User: The target is a HEAT repeat-containing protein from Actinomycetes.

Target sequence: MTAAKRFERAMRLMRRHDPQSQEDGFRLLLPHAADHVGELLQAFADEHDHGLRCWLLELIGAARSPAALPLLVEQLHGDDTSLREWAARGLRLLDTKPAREHLWRARADGLIG

Starting antibody Fv, with heavy chain (HC) and light chain (LC) each numbered sequentially: VH: EVQLVESGGGLVQPGGSLRLSCAASGYTFTTFEIHWVRQAPGKGLEWIGGILFSLGVTIFSPKFKGRFTISADTSKNTAYLQMNSLRAEDTAVYYCARSFRGEPFDYWGQGTLVTVSS VL: DIQMTQSPSSLSASVGDRVTITCRASSSNRYLDVHWYQQKPGKAPKLLIYSTSNLESGVPSRFSGSRSGTDFTLTISSLQPEDFATYYCQQNINGHTFGQGTKVEIK

Co-folded model of the target and the binder:
Amino acid sequence: MTAAKRFERAMRLMRRHDPQSQEDGFRLLLPHAADHVGELLQAFADEHDHGLRCWLLELIGAARSPAALPLLVEQLHGDDTSLREWAARGLRLLDTKPAREHLWRARADGLIG
Amino acid sequence: EVQLVESGGGLVQPGGSLRLSCAASGYTFTTFEIHWVRQAPGKGLEWIGGILFSLGVTIFSPKFKGRFTISADTSKNTAYLQMNSLRAEDTAVYYCARSFRGEPFDYWGQGTLVTVSS
Amino acid sequence: DIQMTQSPSSLSASVGDRVTITCRASSSNRYLDVHWYQQKPGKAPKLLIYSTSNLESGVPSRFSGSRSGTDFTLTISSLQPEDFATYYCQQNINGHTFGQGTKVEIK
Repeated sequence: MTAAKRFERAMRLMRRHDPQSQEDGFRLLLPHAADHVGELLQAFADEHDHGLRCWLLELIGAARSPAALPLLVEQLHGDDTSLREWAARGLRLLDTKPAREHLWRARADGLIG
Repeated sequence: EVQLVESGGGLVQPGGSLRLSCAASGYTFTTFEIHWVRQAPGKGLEWIGGILFSLGVTIFSPKFKGRFTISADTSKNTAYLQMNSLRAEDTAVYYCARSFRGEPFDYWGQGTLVTVSS
Repeated sequence: DIQMTQSPSSLSASVGDRVTITCRASSSNRYLDVHWYQQKPGKAPKLLIYSTSNLESGVPSRFSGSRSGTDFTLTISSLQPEDFATYYCQQNINGHTFGQGTKVEIK
């Protein structure tokens, strides 16, 4: 399966309203998240469904890419409680100096636990 | 068949404590979030908080943070709501409900009644 | 914090009537979605509509949901006797917030 077909199939599965199909799509994409950073960032920006935005942000964090830092920081400071917690996890996984500094400040400010 | 069953409700005096249980079956417990929602007699639904297993955190409505805590025993497929410093206004039916990764609540338990009265 | 103001608090209608229930959100967040639940007396709530306009499996097609700005609407196109219930809206992006409920009574 080509990388493009993998991303397309994973997204189709995750958009179904069926937890098993959603989990299958997530698991198909998770080990390859680093290969799809640009597509994941674009998909998150375009996605309206809250649950799918949460899974996409989880995948973006799992990619461990410095390219995701601006989005993760943006969501850390947003008003969406679930996305804030996923962003914090993504920043912990990235574990660069800027990521650690943003996490430290967010905890000090009471944004996350 | 997905089932959620609350238990542990009853009569308690003001200032008292009570722990509610939510026993889950019919699905992989840690794949879904468990949330607690209450409903005072004749009133609407009020979200208390939830446990998000994939994130390893609990979240709360600001109203309940500090007095109530949520925990789980994944070996028993059971979530708990610990309620402390109970007041008359905490009298309600307490429901647990399931959420798949931030989605709305697709399955609910039958509820357990908590009455806080002298 | 996102508040959901639901109206009306109650209504009476005849079988066959079109019924409309509205929730107004205190936020104009473009990613805000609203979910609708039906609760019959003595029972737990049941999910009817998720993500503003999508019917949950097994929900009759007479139920529909829509959005206009910060107003979210549940519509029952032809009220049936089994639709006697209280209806709640819910947002789920900033924690969870329910509307106060709308009791629908059949004349």

The structures and all effects on binding discussed here are computed predictions, not measurements.

What does HC Ser54Gln do in the first round?

Advisor: It underperforms the starting design in silico. HC Ser54, in CDR-H2, rests against target Trp86 and hydrogen-bonds to Arg89 through backbone. The variant cannot be placed reliably, so the cause is unclear, and the starting design remains the current lead.

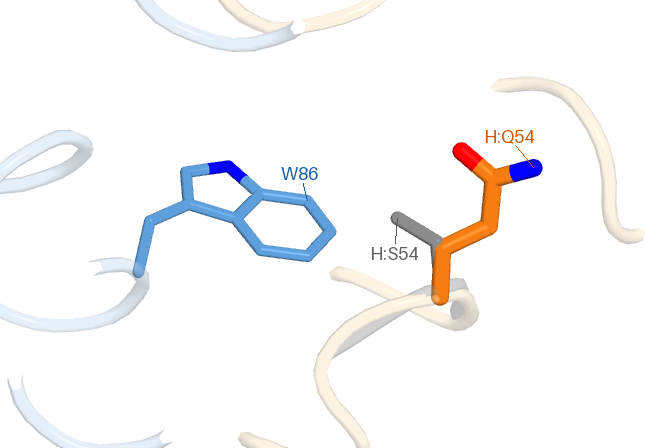
HC Ser54Gln near target Trp86, with the old side chain gray, the new one orange and the target's residues blue. Each close-up shows one of several predicted models, with close polar atoms joined by dashes; only those that persist from model to model count as bonds in the text.

User: What about HC Arg101Lys with LC Tyr50Gly?

Advisor: Predicted affinity falls sharply. HC Arg101, in CDR-H3, forms salt bridges with target Glu23 and Glu58 and lies against Trp55, while LC Tyr50, in the framework, touches target His17. Lysine keeps the charge but lacks arginine's flat, branched tip, and glycine removes the ring. Either could matter, as no dependable pose emerges.

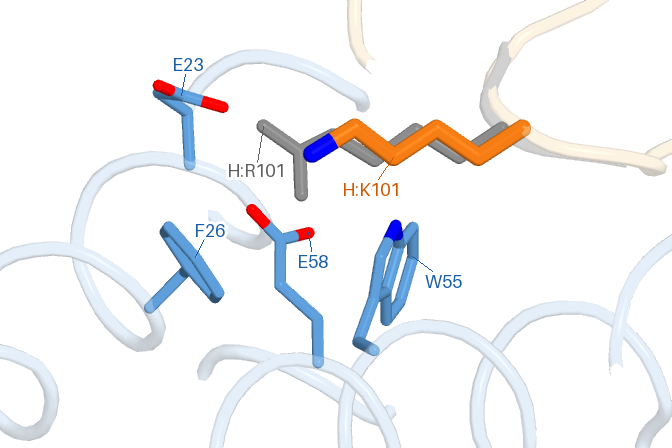
HC Arg101Lys, overlaid on the earlier pose, with target Glu23, Phe26, Trp55 and Glu58.

User: And HC Ser54Pro with LC Gly95Ser?

Advisor: Predicted binding is greatly reduced, and the placement is uncertain. Both original residues make backbone hydrogen bonds, HC Ser54 with target Arg89 and LC Gly95 with target Thr81. Adding proline or replacing glycine restricts backbone shape, which may disturb those bonds.

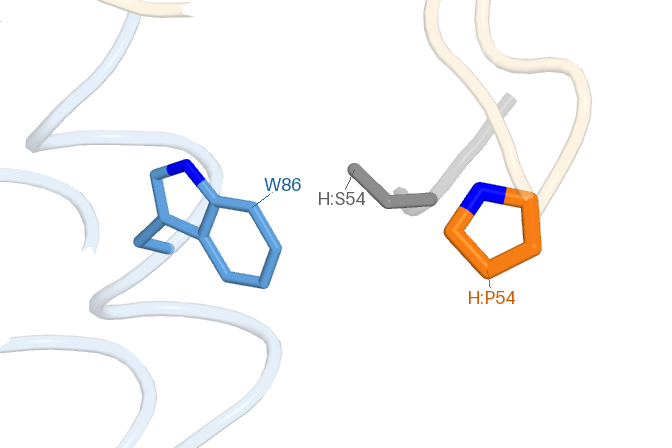
HC Ser54Pro, superimposed on the earlier pose, beside target Trp86.

User: How do HC Ile59Val, LC Tyr31Arg and LC Asn94Arg fare together?

Advisor: They underperform badly in silico. In the current lead, HC Ile59 touches target Thr81, LC Asn94 hydrogen-bonds to it, and LC Tyr31 nestles against target Glu47, His48 and Arg53. The variant has no trustworthy pose, and no single mutation can be blamed.

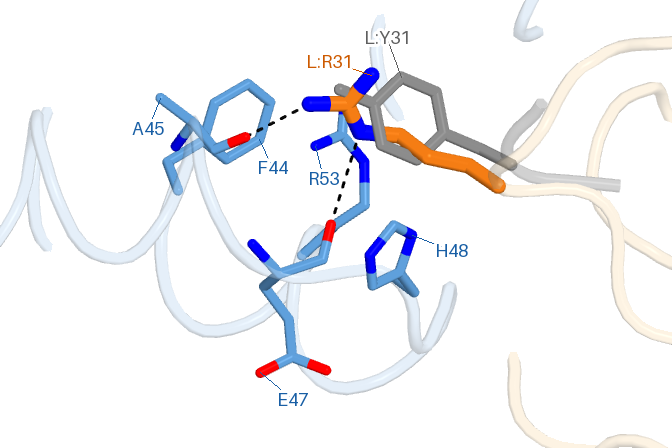
LC Tyr31Arg among target Phe44, Ala45, Glu47, His48 and Arg53.

User: What happens with HC Ser54Asp, LC Tyr50Trp and LC Ile93Leu?

Advisor: Predicted affinity falls steeply. LC Ile93, in CDR-L3, ordinarily contacts target His50 and Asp80 and pairs backbones with Thr81. The variant reshapes that side chain, enlarges the ring by target His17 and adds charge by target Trp86, but its pose is too doubtful to separate these effects.

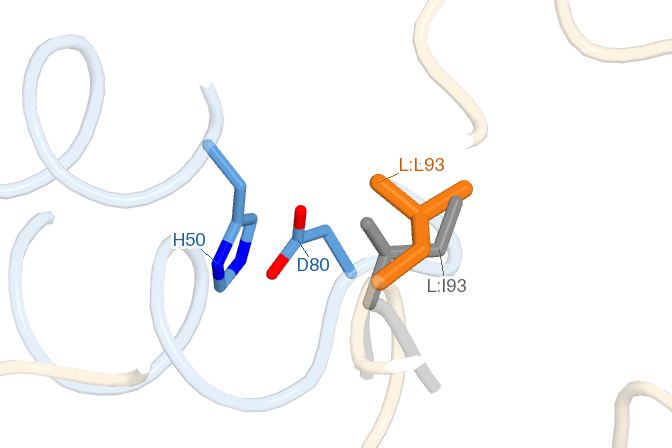
LC Ile93Leu, laid onto the earlier pose, with target His50 and Asp80.

User: And LC Tyr31Arg alone?

Advisor: Predicted binding is reduced. Although the new arrangement is unresolved, losing the CDR-L1 ring that lies against target His48 and Arg53 is a plausible cause. Arginine could also repel that Arg53.

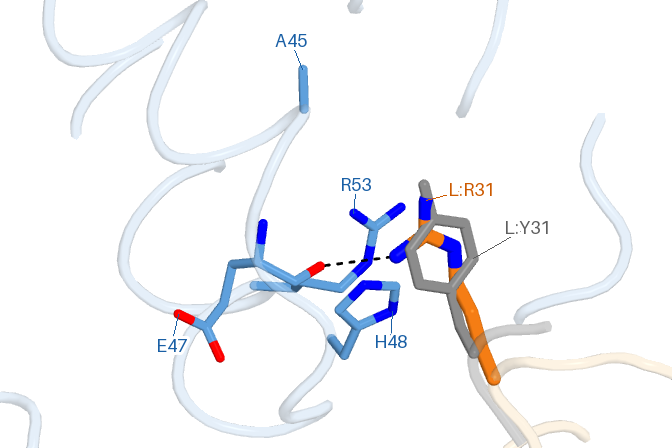
LC Tyr31Arg with target Ala45, Glu47, His48 and Arg53.

User: What does HC Phe32Ile do?

Advisor: It outperforms the current lead by a wide margin in silico and replaces it. HC Phe32, in CDR-H1, touches target Pro19, whereas isoleucine makes no lasting contact. However, HC Thr31 gains a hydrogen bond to target Glu23, HC Arg101 reaches target Trp86, and LC Asp33 no longer sits close to the like-charged target Asp49. LC Asn94 loses its bond to target Thr81. The benefit seems indirect, arising from how the neighboring loops settle.

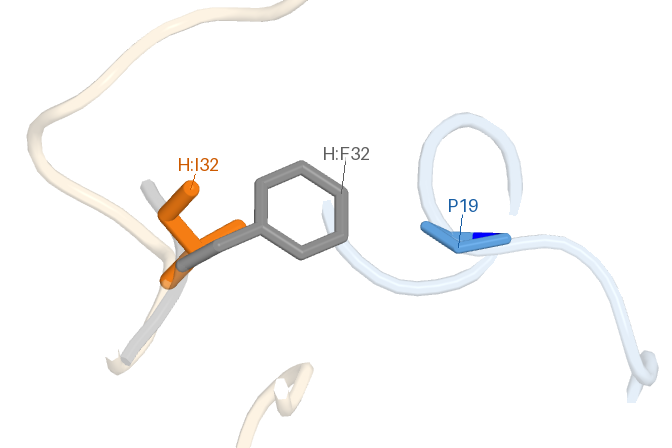
HC Phe32Ile next to target Pro19.

User: What about HC Phe100Leu, HC Glu103Ser and LC Ile93Tyr?

Advisor: Predicted affinity falls. HC Leu100 keeps phenylalanine's contacts with target Pro19, Gln22 and Trp55, and HC Ser103 removes a negative charge near target Asp49. But LC Tyr93 trades target His50 for Asp79, and the backbone bonds from LC positions 93 and 95 to target Thr81 disappear. That loss may outweigh any charge relief.

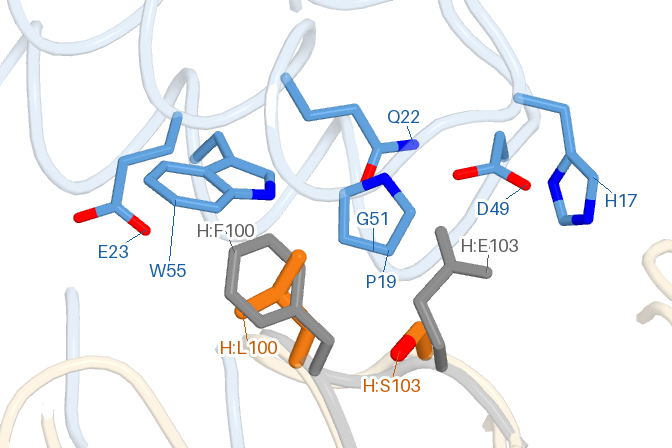
HC Phe100Leu and HC Glu103Ser with target His17, Pro19, Gln22, Glu23, Asp49, Gly51 and Trp55.

User: How about HC Thr31Arg, LC Tyr31Arg and LC Ile93Leu?

Advisor: Predicted binding is essentially unchanged, so the current lead stays. HC Arg31 reaches beyond target Glu23 to Phe26 and Trp55, taking over the Glu58 salt bridge from HC Arg101. Meanwhile, LC Arg31 sits beside the like-charged target Arg53, and LC Leu93 loses target His50 and Thr81. Gains and losses may cancel.

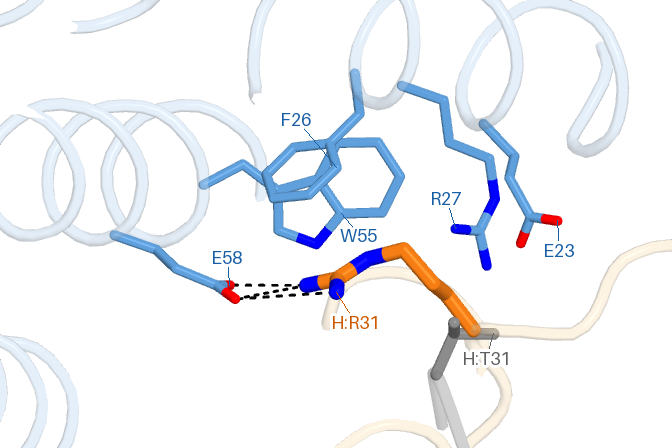
HC Thr31Arg with target Glu23, Phe26, Arg27, Trp55 and Glu58.

User: And HC Leu55Trp, HC Arg101Val and LC Ile93Asp?

Advisor: The combination underperforms severely in silico, without a credible pose. Valine cannot reproduce HC Arg101's salt bridge to target Glu58, and LC Asp93 would put acid beside target Asp80. Tryptophan also adds bulk where HC Leu55 meets target Glu85, Trp86 and Arg89. Any of these might contribute.

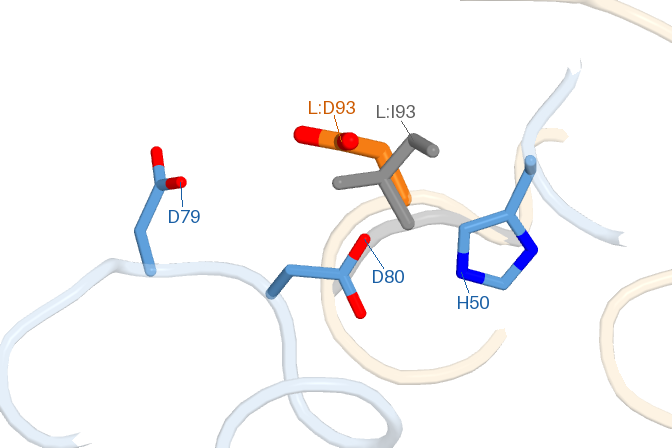
LC Ile93Asp, overlaid on the earlier pose, near target His50, Asp79 and Asp80.

User: What does LC Tyr31Glu do?

Advisor: Predicted binding is strongly reduced, and the binder's position becomes uncertain. Tyrosine lies against target His48 and Arg53. Since replacements of either charge fare worse on their own, its aromatic surface probably matters more than charge pairing.

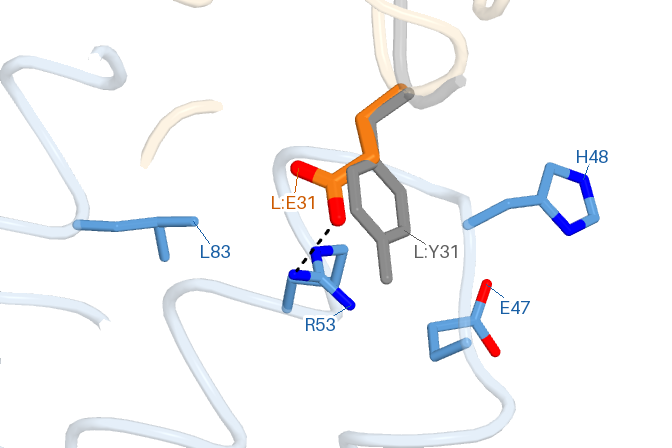
LC Tyr31Glu with target Glu47, His48, Arg53 and Leu83.

User: What about HC Thr30Gly with HC Phe100Leu?

Advisor: Predicted affinity falls a long way. HC position 30 loses only a glancing contact with target Arg27, but HC Leu100 now retains just target Trp55, giving up Pro19 and Gln22. Leucine kept those contacts in round eight, so the flexible glycine may share responsibility.

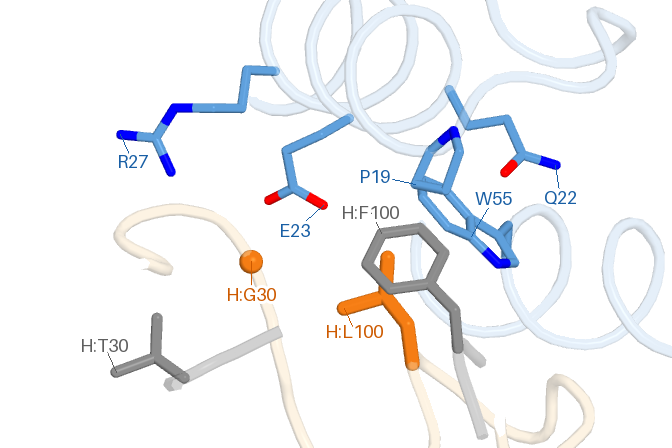
HC Phe100Leu and HC Thr30Gly with target Pro19, Gln22, Glu23, Arg27 and Trp55.

User: And HC Arg101Tyr, HC Glu103His and LC Asn29Arg?

Advisor: In silico, they underperform heavily, and their contacts cannot be read reliably. HC Glu103 lies near target Asp49, and LC Asn29 only grazes target Asp79. Losing HC Arg101 is a likelier cause, though unproven, since tyrosine could cover target Trp55 and Trp86 but cannot form the Glu58 salt bridge.

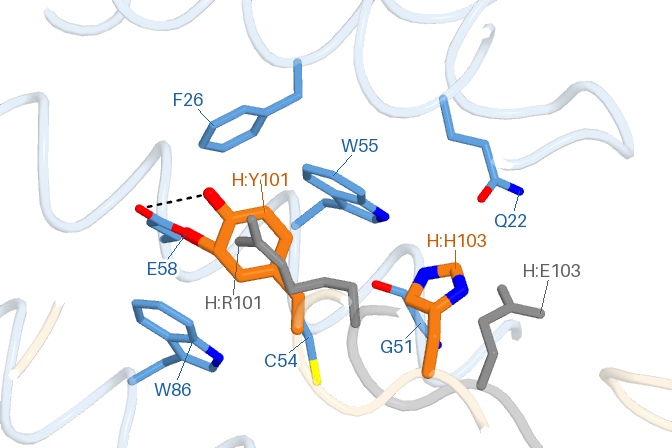
HC Arg101Tyr and HC Glu103His with target Gln22, Phe26, Gly51, Cys54, Trp55, Glu58 and Trp86.

User: How do HC Phe29Leu, HC Thr31Arg and HC Ser54Gln fare?

Advisor: Predicted binding is improved, making this the current lead. The pose shifts, and HC Leu29 meets target Pro19, Gln20 and Glu23, where phenylalanine had no stable contact. HC Arg31 again takes target Glu58 from HC Arg101, and HC Thr30 hydrogen-bonds to target Glu23 and Arg27. HC Gln54 loses serine's contact with target Trp86. The broader CDR-H1 footprint may explain the gain, but no mutation earns sole credit.

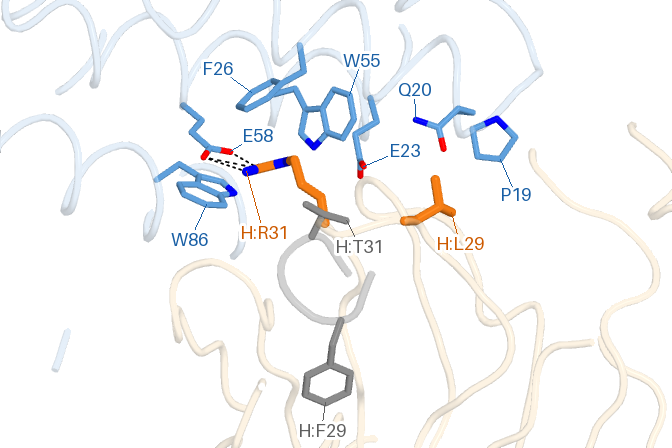
HC Thr31Arg and HC Phe29Leu with target Pro19, Gln20, Glu23, Phe26, Trp55, Glu58 and Trp86.

User: What about HC Leu55Tyr with LC Arg30Lys?

Advisor: Predicted affinity holds about level, and neither mutation is kept. HC Tyr55 retains leucine's contact with target Trp86, adds Arg89 and hydrogen-bonds to Glu58. Possibly offsetting this, LC Lys30 loses arginine's faint contact with target His48, and LC Gly95 loses its bond to target Thr81.

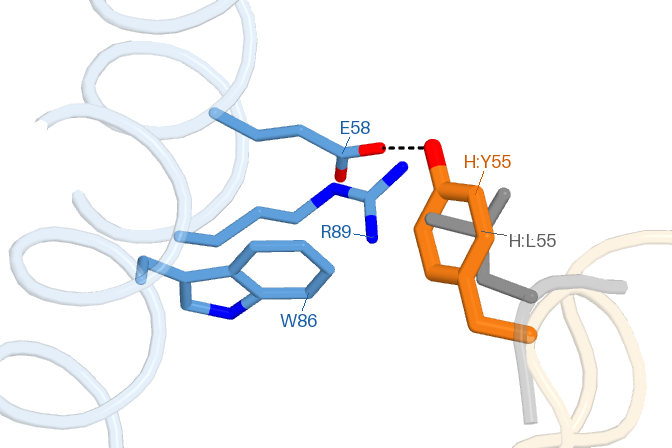
HC Leu55Tyr with target Glu58, Trp86 and Arg89.

User: And HC Ile32Phe with LC Asp33Gln?

Advisor: The pair outperforms the current lead in silico and is carried forward. As the pose shifts, HC Phe32 regains target Pro19, which HC Leu29 releases. LC Gln33 touches target His48, where aspartate had no consistent contact. HC Arg31 forms a salt bridge with target Glu23, and HC Gln54 engages target Trp86 and Arg89. Neutral glutamine may suit the neighborhood of target Asp49, perhaps easing phenylalanine's return, but neither mutation is tested alone here.

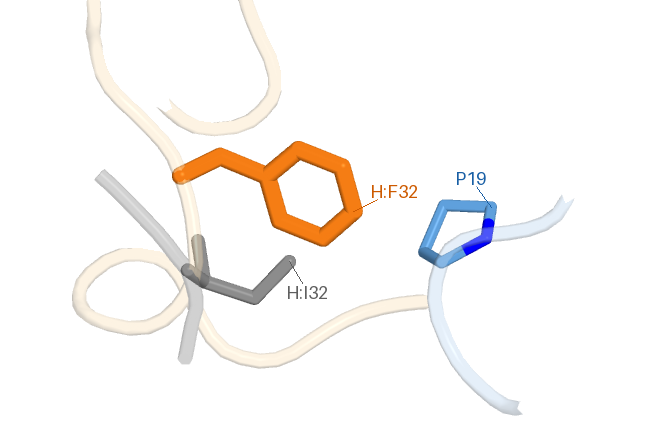
HC Ile32Phe beside target Pro19.

User: What does LC Arg30Gly do?

Advisor: Predicted binding is about unchanged, so the current lead stands. Glycine preserves the backbone hydrogen bond to target His48, suggesting that the arginine side chain contributes little.

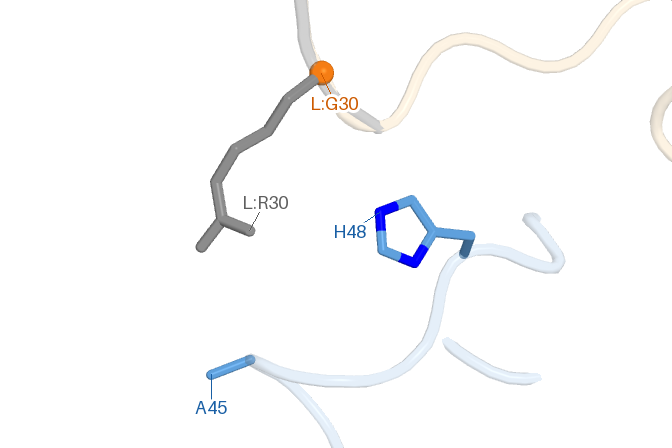
LC Arg30Gly near target Ala45 and His48.

User: Which design is best overall?

Advisor: The round-sixteen design, which far outperforms the start in silico and has a confidently predicted interface. It carries HC Phe29Leu, HC Thr31Arg, HC Ser54Gln and LC Asp33Gln.

Its sequence is: VH: EVQLVESGGGLVQPGGSLRLSCAASGYTLTRFEIHWVRQAPGKGLEWIGGILFQLGVTIFSPKFKGRFTISADTSKNTAYLQMNSLRAEDTAVYYCARSFRGEPFDYWGQGTLVTVSS VL: DIQMTQSPSSLSASVGDRVTITCRASSSNRYLQVHWYQQKPGKAPKLLIYSTSNLESGVPSRFSGSRSGTDFTLTISSLQPEDFATYYCQQNINGHTFGQGTKVEIK

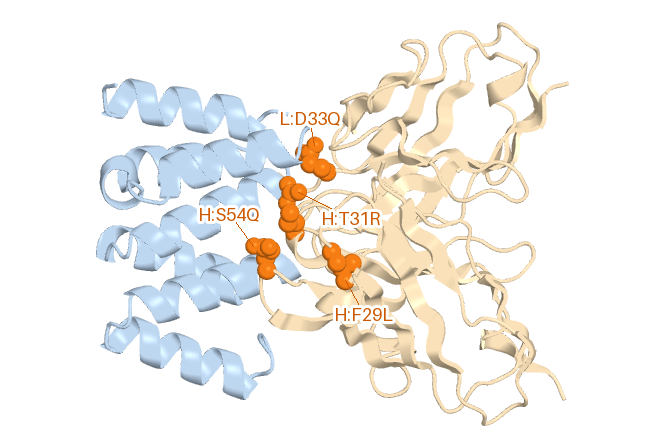
The whole final complex, with the target pale blue, the binder pale orange and side chains that differ from the start as orange spheres.

User: What does this target want from a binder?

Advisor: The predictions favor positive charge facing target Glu23 and Glu58, supplied by arginines at HC 31 and 101, with the latter also lying against target Trp55 and Trp86. They favor hydrophobic cover, with HC Phe100 over target Pro19 and Trp55 and HC Leu55 by target Trp86, where tyrosine seems tolerable. The best choices at HC 32 and 54 appear to depend on the surrounding mutations.

On the light chain, they favor aromatic LC Tyr31 against target His48 and Arg53, neutral LC Gln33 nearby, and LC Ile93 and Gly95 holding backbone bonds to target Thr81. LC 30 appears to need only its backbone.

The clearest thing to avoid is a charged replacement for LC Tyr31. Replacing HC Arg101 or HC Phe100, or disturbing the CDR-L3 backbone, also looks risky, although that evidence comes only from combined mutations.